# Redesigning a minibinder against a pentatricopeptide repeat protein

The target was a pentatricopeptide repeat-containing protein from Rotaria magnacalcarata.

Target sequence: MPTKVLDLYDKMEIEPNAATLSILFSASAQIRNDRAKTIGKRLLGKMINYDQKNIAVFNSAIHMLMRFLDVKGAEDVFDLIKEKDIYSYGAMIKGYNDNGKYEKALNLYENMNVKPDAIIYELIFNSCAQLSNNRAKIIEQLRYFPREFQ

Starting binder: MKKLVKEIQGVILLVELLLIIMEDDADVYIAKQDTEQALKEGKKLKKRVSDPRIKELIDRLAEEIKKAFKEYVKNGPNFPKEEILEILKELEKV

This is the structural model for those sequences.
Amino acid sequence: MPTKVLDLYDKMEIEPNAATLSILFSASAQIRNDRAKTIGKRLLGKMINYDQKNIAVFNSAIHMLMRFLDVKGAEDVFDLIKEKDIYSYGAMIKGYNDNGKYEKALNLYENMNVKPDAIIYELIFNSCAQLSNNRAKIIEQLRYFPREFQ
Amino acid sequence: MKKLVKEIQGVILLVELLLIIMEDDADVYIAKQDTEQALKEGKKLKKRVSDPRIKELIDRLAEEIKKAFKEYVKNGPNFPKEEILEILKELEKV
Repeated sequence: MPTKVLDLYDKMEIEPNAATLSILFSASAQIRNDRAKTIGKRLLGKMINYDQKNIAVFNSAIHMLMRFLDVKGAEDVFDLIKEKDIYSYGAMIKGYNDNGKYEKALNLYENMNVKPDAIIYELIFNSCAQLSNNRAKIIEQLRYFPREFQ
Repeated sequence: MKKLVKEIQGVILLVELLLIIMEDDADVYIAKQDTEQALKEGKKLKKRVSDPRIKELIDRLAEEIKKAFKEYVKNGPNFPKEEILEILKELEKV
């Protein structure tokens, strides 16, 4: 099934639009084999031609790079995004957790400039569970006793 | 028109890719983003179509995608997709 997606891409004669490119990054991330990594690298080259308003493309690239264990590459793409959205932070925080970078996940959460949602809190809760330190305990308490952030 | 047929095929491809992504334990945030992108492309297509049968298929597709994503979040990849596949088959006949 996932290799069917890569076969479709190899046979495409037209340039993907932003939505298709985003979903192709997601599919490459899911497959993770050498072929997927080769295709994903080619897709990254196409990404730089997309307008910043196509944030979904960059968010999906972050997701793919994190699944390829390329944390630095994901950070570089994240830094390219001028106005990050909730999906940008979600991809980074999930990716940090998956790569064992729990402190980086918490640092990013504490510096988010968009309002976290329930999914972000769930991801951070997992980061905190892995760290078991005083900082993580304080962050977990913020989830249980939400206050205006000031 | 040939352009409209290509746009319909593009939406079919997006939905097929979305179903493949949600067959596994994917990142919920990316699956949510991908779902929203697919719904947005369907809406764009609906505005370009005059045939009421095709408009109705697009509306049904949107509702079934929303239901599938809700089930995916709740219960993982074990979501209902038979209705989606039937709608895609009907769209292919155009």

All structures and outcomes here were computed, not measured in an assay.

## Round 1: I20Q

I20Q came out about level in the prediction, so the starting design remained the parent, the design on which further changes were built. In binder helix 1, I20 had rested against target V5, whereas glutamine reached target M1 and P2. One contact may simply have stood in for another.

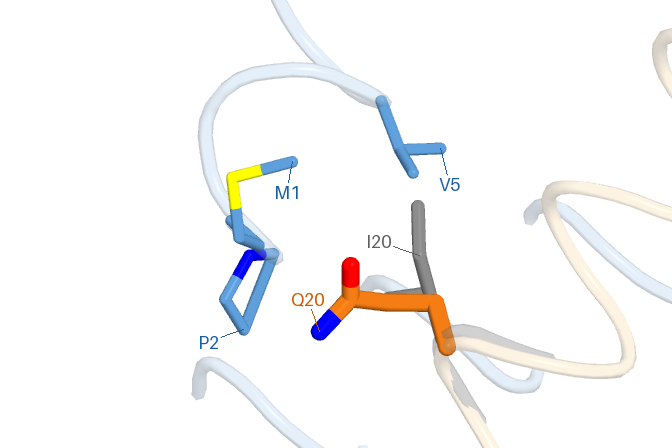
I20Q near target M1, P2 and V5, with the old side chain gray, the new one orange and target residues blue. The close-ups each come from a single predicted structure, whose polar contacts are dashed; the text counts only contacts that most of the models share.

## Round 2: L17V/E36A/Q37R/E41Q

L17V/E36A/Q37R/E41Q was computed to be strongly unfavorable and was dropped. In the parent, helix 1 residue L17 lay against target V5 and I23. On binder helix 2, E36 hydrogen-bonded to target Y87, while Q37 and E41 covered target A19. The variant could not be placed reliably. A shortened hydrophobic side chain or a charge beside nonpolar surface may have hurt, but neither was tested alone.

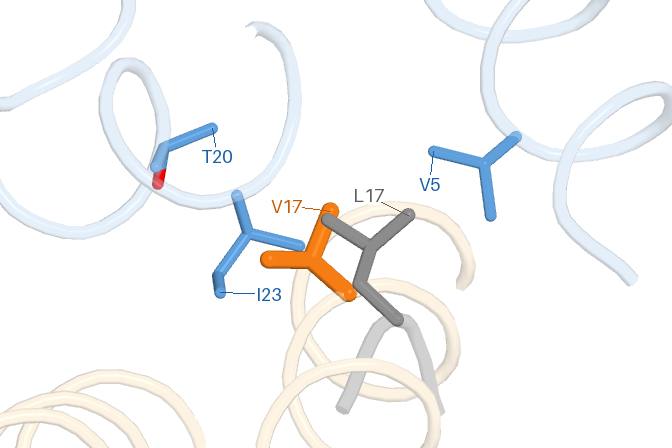
L17V beside target V5, T20 and I23.

## Round 3: K32Y/Q37L

With K32Y/Q37L the modelled interface improved greatly, and this became the parent. On binder helix 2, Y32 kept the lysine's contact with target Y87, now offering an aromatic ring. Binder L37 stayed on target A19 and traded target A56 for I23. Both changes put more hydrophobic surface against the target, though this round could not divide the credit.

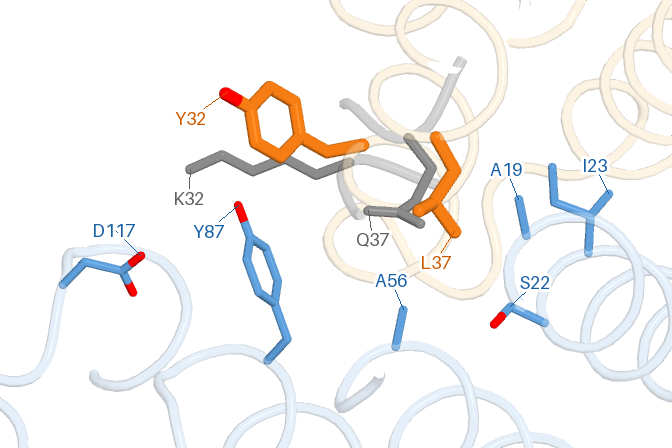
K32Y and Q37L with target A19, I23, A56 and Y87.

## Round 4: E16R/L17I/Y29R/L37V

E16R/L17I/Y29R/L37V was predicted to diminish binding and was not kept. Binder Y29, on helix 2, had spread across target I86, Y87, G90, I119 and I120 and hydrogen-bonded to D117. Arginine formed a salt bridge with that aspartate but otherwise retained only target I119. Binder I17 lost target L24 and A27, binder V37 lost target I23, and binder R16 stayed peripheral. The lost packing probably outweighed the new charge pair.

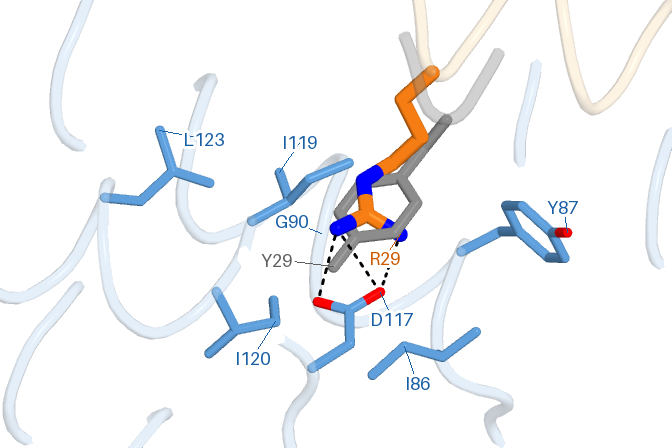
Y29R among target Y87, D117, I119 and I120.

## Round 5: I20T/A26G

I20T/A26G came out behind in the prediction, and the parent stood. Binder residue 20 exchanged target V5 for P2. In the binder's loop, A26 had made a backbone hydrogen bond to target K94, which glycine only grazed. A looser loop or poorer hydrophobic contact could have been responsible.

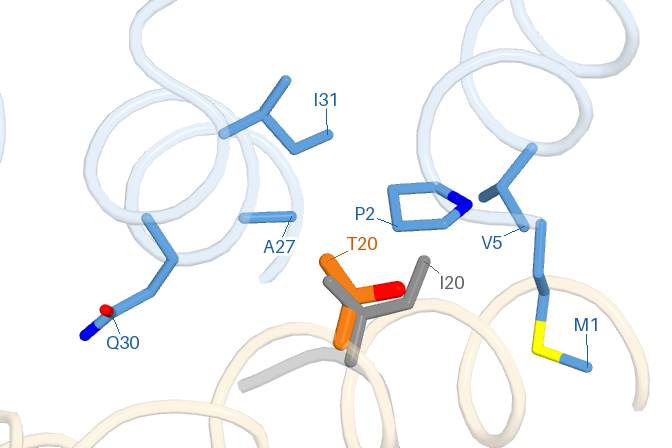
I20T near target P2, V5 and I31.

## Round 6: K6H/L17R

K6H/L17R was expected to reduce affinity sharply and was discarded. No dependable complex emerged. Binder K6 had only brushed target I14, whereas binder L17 sat among target V5, I23, L24 and A27. Forcing a charge into that hydrophobic patch was the likelier cause.

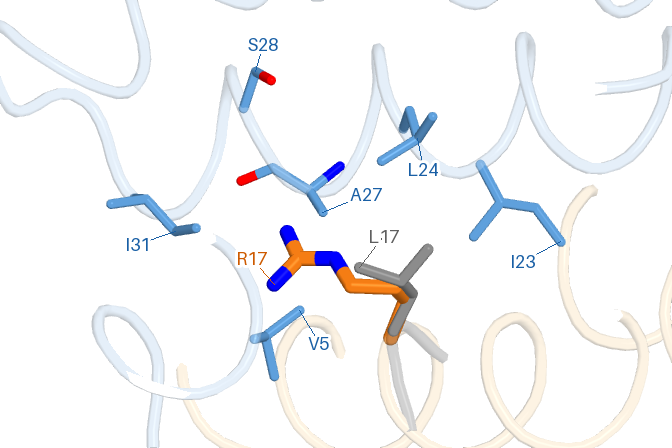
L17R overlaid on the parent's pose, among target V5, I23, L24 and A27.

## Round 7: L14I/Y29G

L14I/Y29G was computed to be favorable and became the parent. On binder helix 1, I14 touched target T20 and I23, as leucine had. Glycine surrendered nearly all of the tyrosine's packing and its hydrogen bond to target D117. The contacts did not explain the gain.

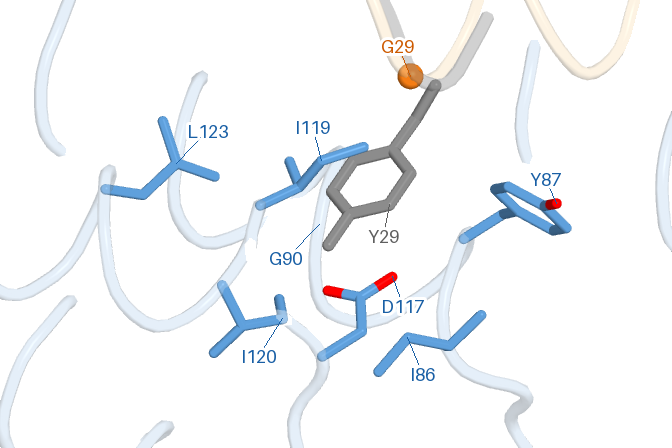
Y29G with target I86, Y87, D117 and I119.

## Round 8: D27F

D27F was predicted to boost binding and was carried forward. The binder's loop aspartate had lain against target H63 and K94. Phenylalanine kept target K94 and reached G90, I119 and L123, a largely nonpolar surface that probably suited a ring better than a carboxylate. Nearby, binder D25 gained hydrogen bonds to target Q30 and R67, while binder D24 lost its salt bridge to that arginine.

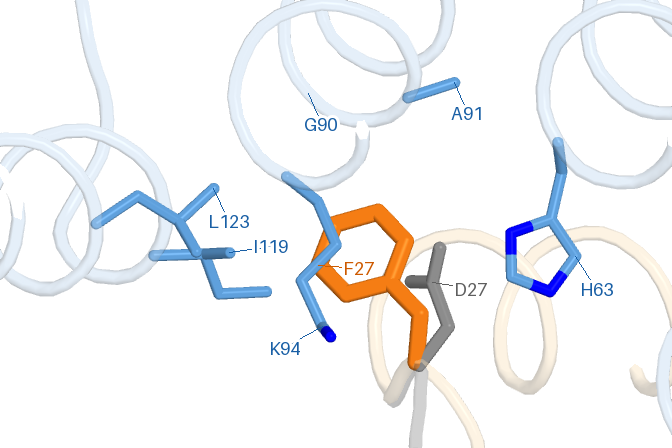
D27F among target H63, G90, K94, I119 and L123.

## Round 9: D24M/G29Y

D24M/G29Y was computed to be roughly neutral and was not adopted. Binder M24, at the end of helix 1, met target Q30 and I31, and the restored tyrosine recovered its former contacts. Binder D25 lost its hydrogen bonds to target Q30 and R67, which may have offset any gain.

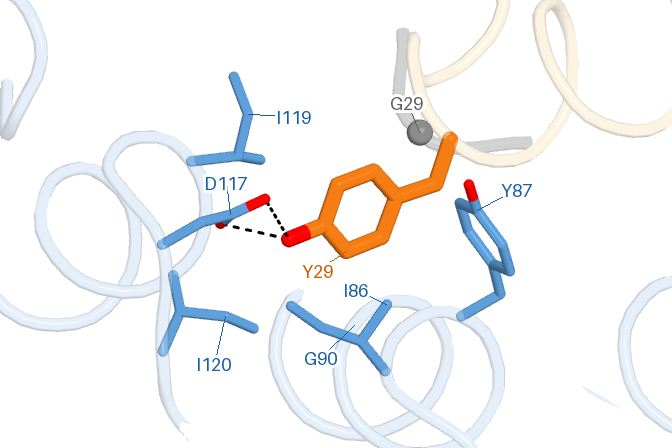
G29Y beside target Y87, D117 and I119.

## Round 10: G29Y

G29Y alone left predicted binding essentially unchanged, and the parent was retained. The ring again covered the patch around target Y87 and hydrogen-bonded to target D117. However, binder F27 lost target I119, and binder I30 lost target N59 and A91. The tyrosine's contacts may have come at its neighbors' expense.

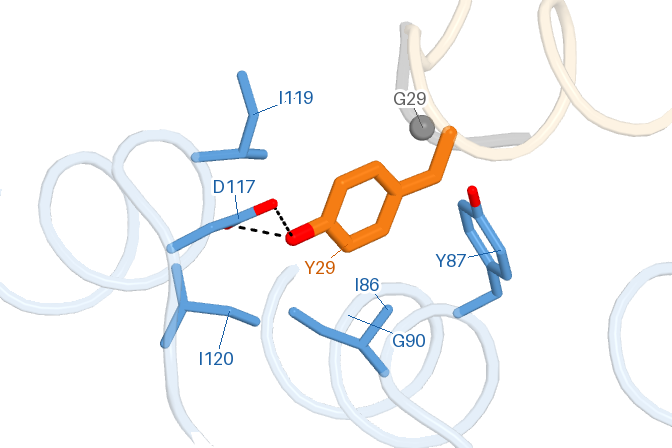
G29Y with target I86, G90, D117 and I120.

## Round 11: A26L/A38D

The modelled interface deteriorated severely with A26L/A38D, which was set aside. Binder A26 had skimmed target Q30, and binder A38, on helix 2, had skimmed target I23. With no trustworthy placement of the variant, crowding in the loop and a charge beside hydrophobic surface both remained possible causes.

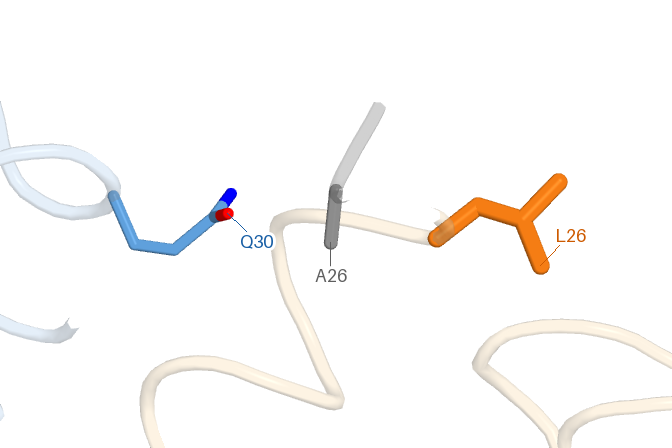
A26L overlaid on the parent's pose, near target Q30.

## Round 12: Y32V/E41D

Y32V/E41D was computed to be unfavorable and was dropped. Binder V32 still touched target Y87, and binder D41 preserved the glutamate's hydrogen bond to target N17 and contact with A19. Binder L37, however, lost target I23. The shorter side chains may have fitted the same partners less snugly.

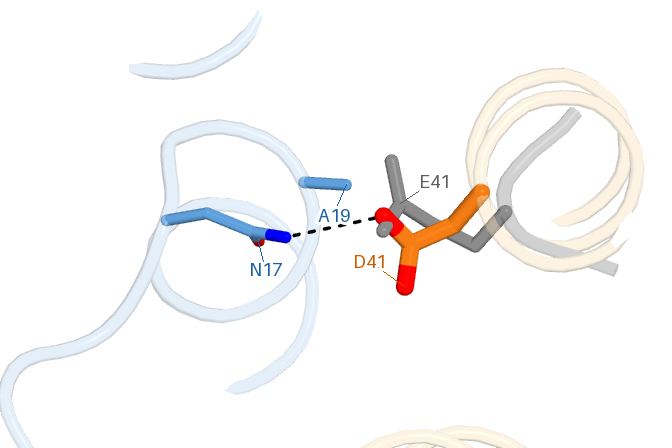
E41D beside target N17 and A19.

## Round 13: L17D/E41Q

L17D/E41Q fell far behind in the prediction and was rejected. Its position on the target was uncertain. Aspartate replaced the leucine facing target V5, I23, L24 and A27, so burying a charge was again the suspected cause. An effect of E41Q beside target N17 could not be excluded.

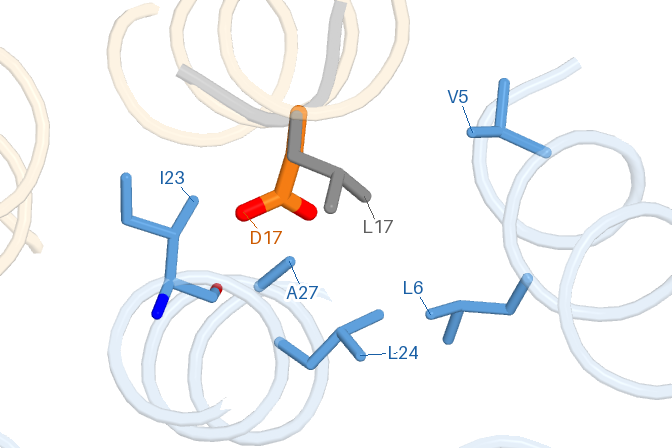
L17D overlaid on the parent's pose, among target V5, I23, L24 and A27.

## Round 14: L37Q

The reversion L37Q made little difference to expected affinity, and the parent kept leucine. Glutamine held target A19 and A56 while releasing I23. This tolerance suggested that K32Y had mattered more in round 3, although the surrounding design had since changed.

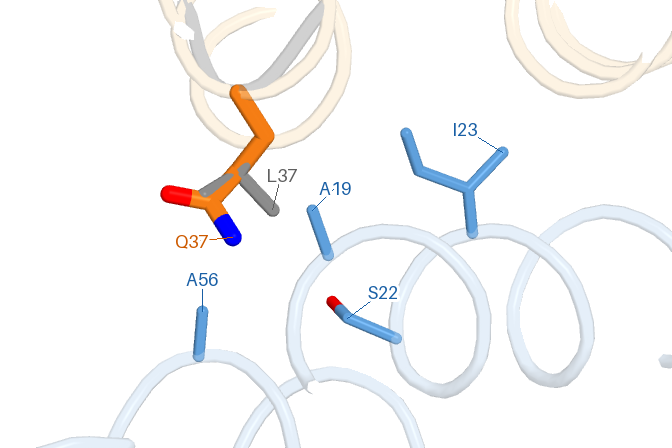
L37Q with target A19, I23 and A56.

## Round 15: D25E/L37F

D25E/L37F was predicted to diminish binding greatly and was not kept. Binder D25 had hydrogen-bonded to target Q30 and R67 and formed a salt bridge with the latter, whereas glutamate made no lasting contact. Binder F37 added target S22, but binder I14 lost target I23 and binder F27 lost target L123. The lost polar links, or a bulky ring shifting the binder, could have explained the decline.

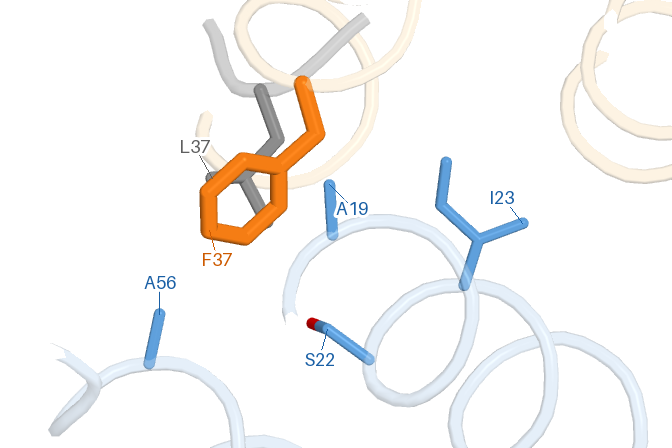
L37F among target A19, S22, I23 and A56.

## Round 16: G10V/E16R/D24M/G29Y

G10V/E16R/D24M/G29Y was expected to enhance affinity and became the parent. Binder M24 and Y29 repeated their contacts from round 9, where that pair had been neutral. This implicated the added helix 1 changes, alone or together with the pair. Yet binder V10 only brushed target M12, I14 and T20, and binder R16 only grazed target V5, so contacts explained little. Replacing glycine may have steadied the helix.

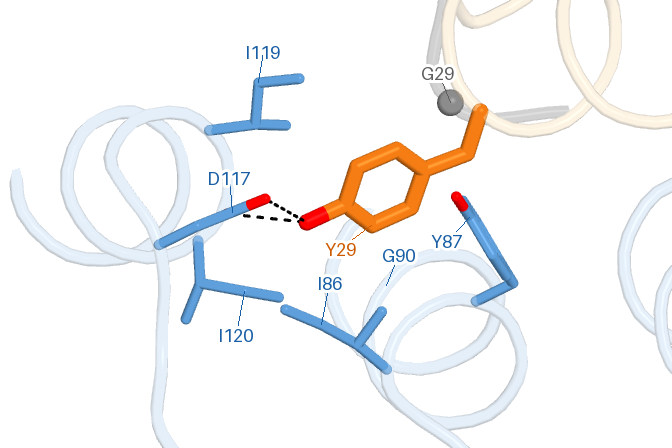
G29Y among target Y87, G90, D117 and I119.

## Round 17: F27M/Y29N

With F27M/Y29N the modelled interface deteriorated, and the parent stood. Binder M27 kept target G90 and K94 but lost I119 and L123. Binder N29 retained only target Y87, and binder Q33 lost its hydrogen bond to target N59. Since even glycine had been tolerated at binder position 29, losing the F27 ring seemed the likelier cause, though it was not isolated.

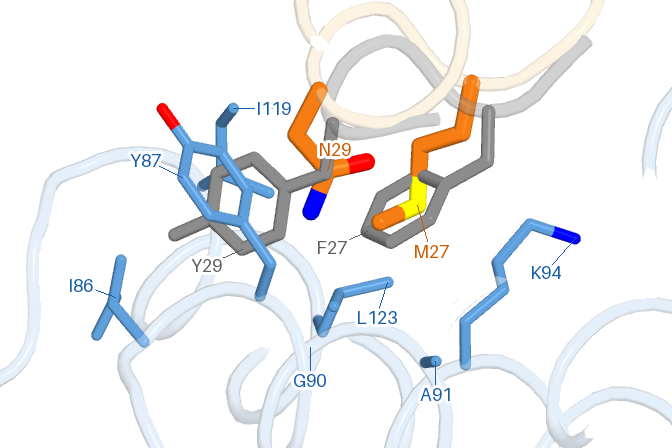
F27M and Y29N with target Y87, G90, K94, I119 and L123.

## The final design

The round 16 design was the best overall, finishing far ahead of the start in the prediction with a confidently modelled interface. It carried G10V/L14I/E16R/D24M/D27F/K32Y/Q37L, with Y29 removed and later restored.

Final binder: MKKLVKEIQVVILIVRLLLIIMEMDAFVYIAYQDTELALKEGKKLKKRVSDPRIKELIDRLAEEIKKAFKEYVKNGPNFPKEEILEILKELEKV

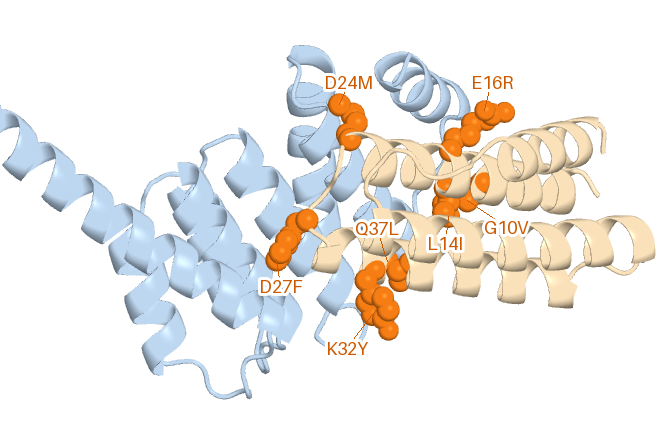
The final complex, with the target pale blue, the binder pale orange and side chains that differ from the start as orange spheres.

## What the target wants from a binder

The predictions favored a hydrophobic face on binder helix 1, with L17 against target V5, I23, L24 and A27, flanked by binder I14, I20 and I21. They also favored aromatic rings at binder position 27, against target G90, K94, I119 and L123, and probably at position 32, against target Y87. Of the beneficial changes, only D27F was tested alone.

Binder position 29 accepted tyrosine or glycine despite their very different contacts, and position 37 accepted leucine or glutamine. The final binder's hydrogen bonds included Q33 to target A56, N59 and S60, D34 to target S26, and E41 to target N17, though their individual value was untested.

The predictions argued most consistently against replacing binder L17, whether with charged or β-branched residues, although those variants all carried other changes. With the same caveat, they disfavored smaller side chains at binder positions 27 and 32, arginine or phenylalanine at 37, the D25E change, and the A26L/A38D pair.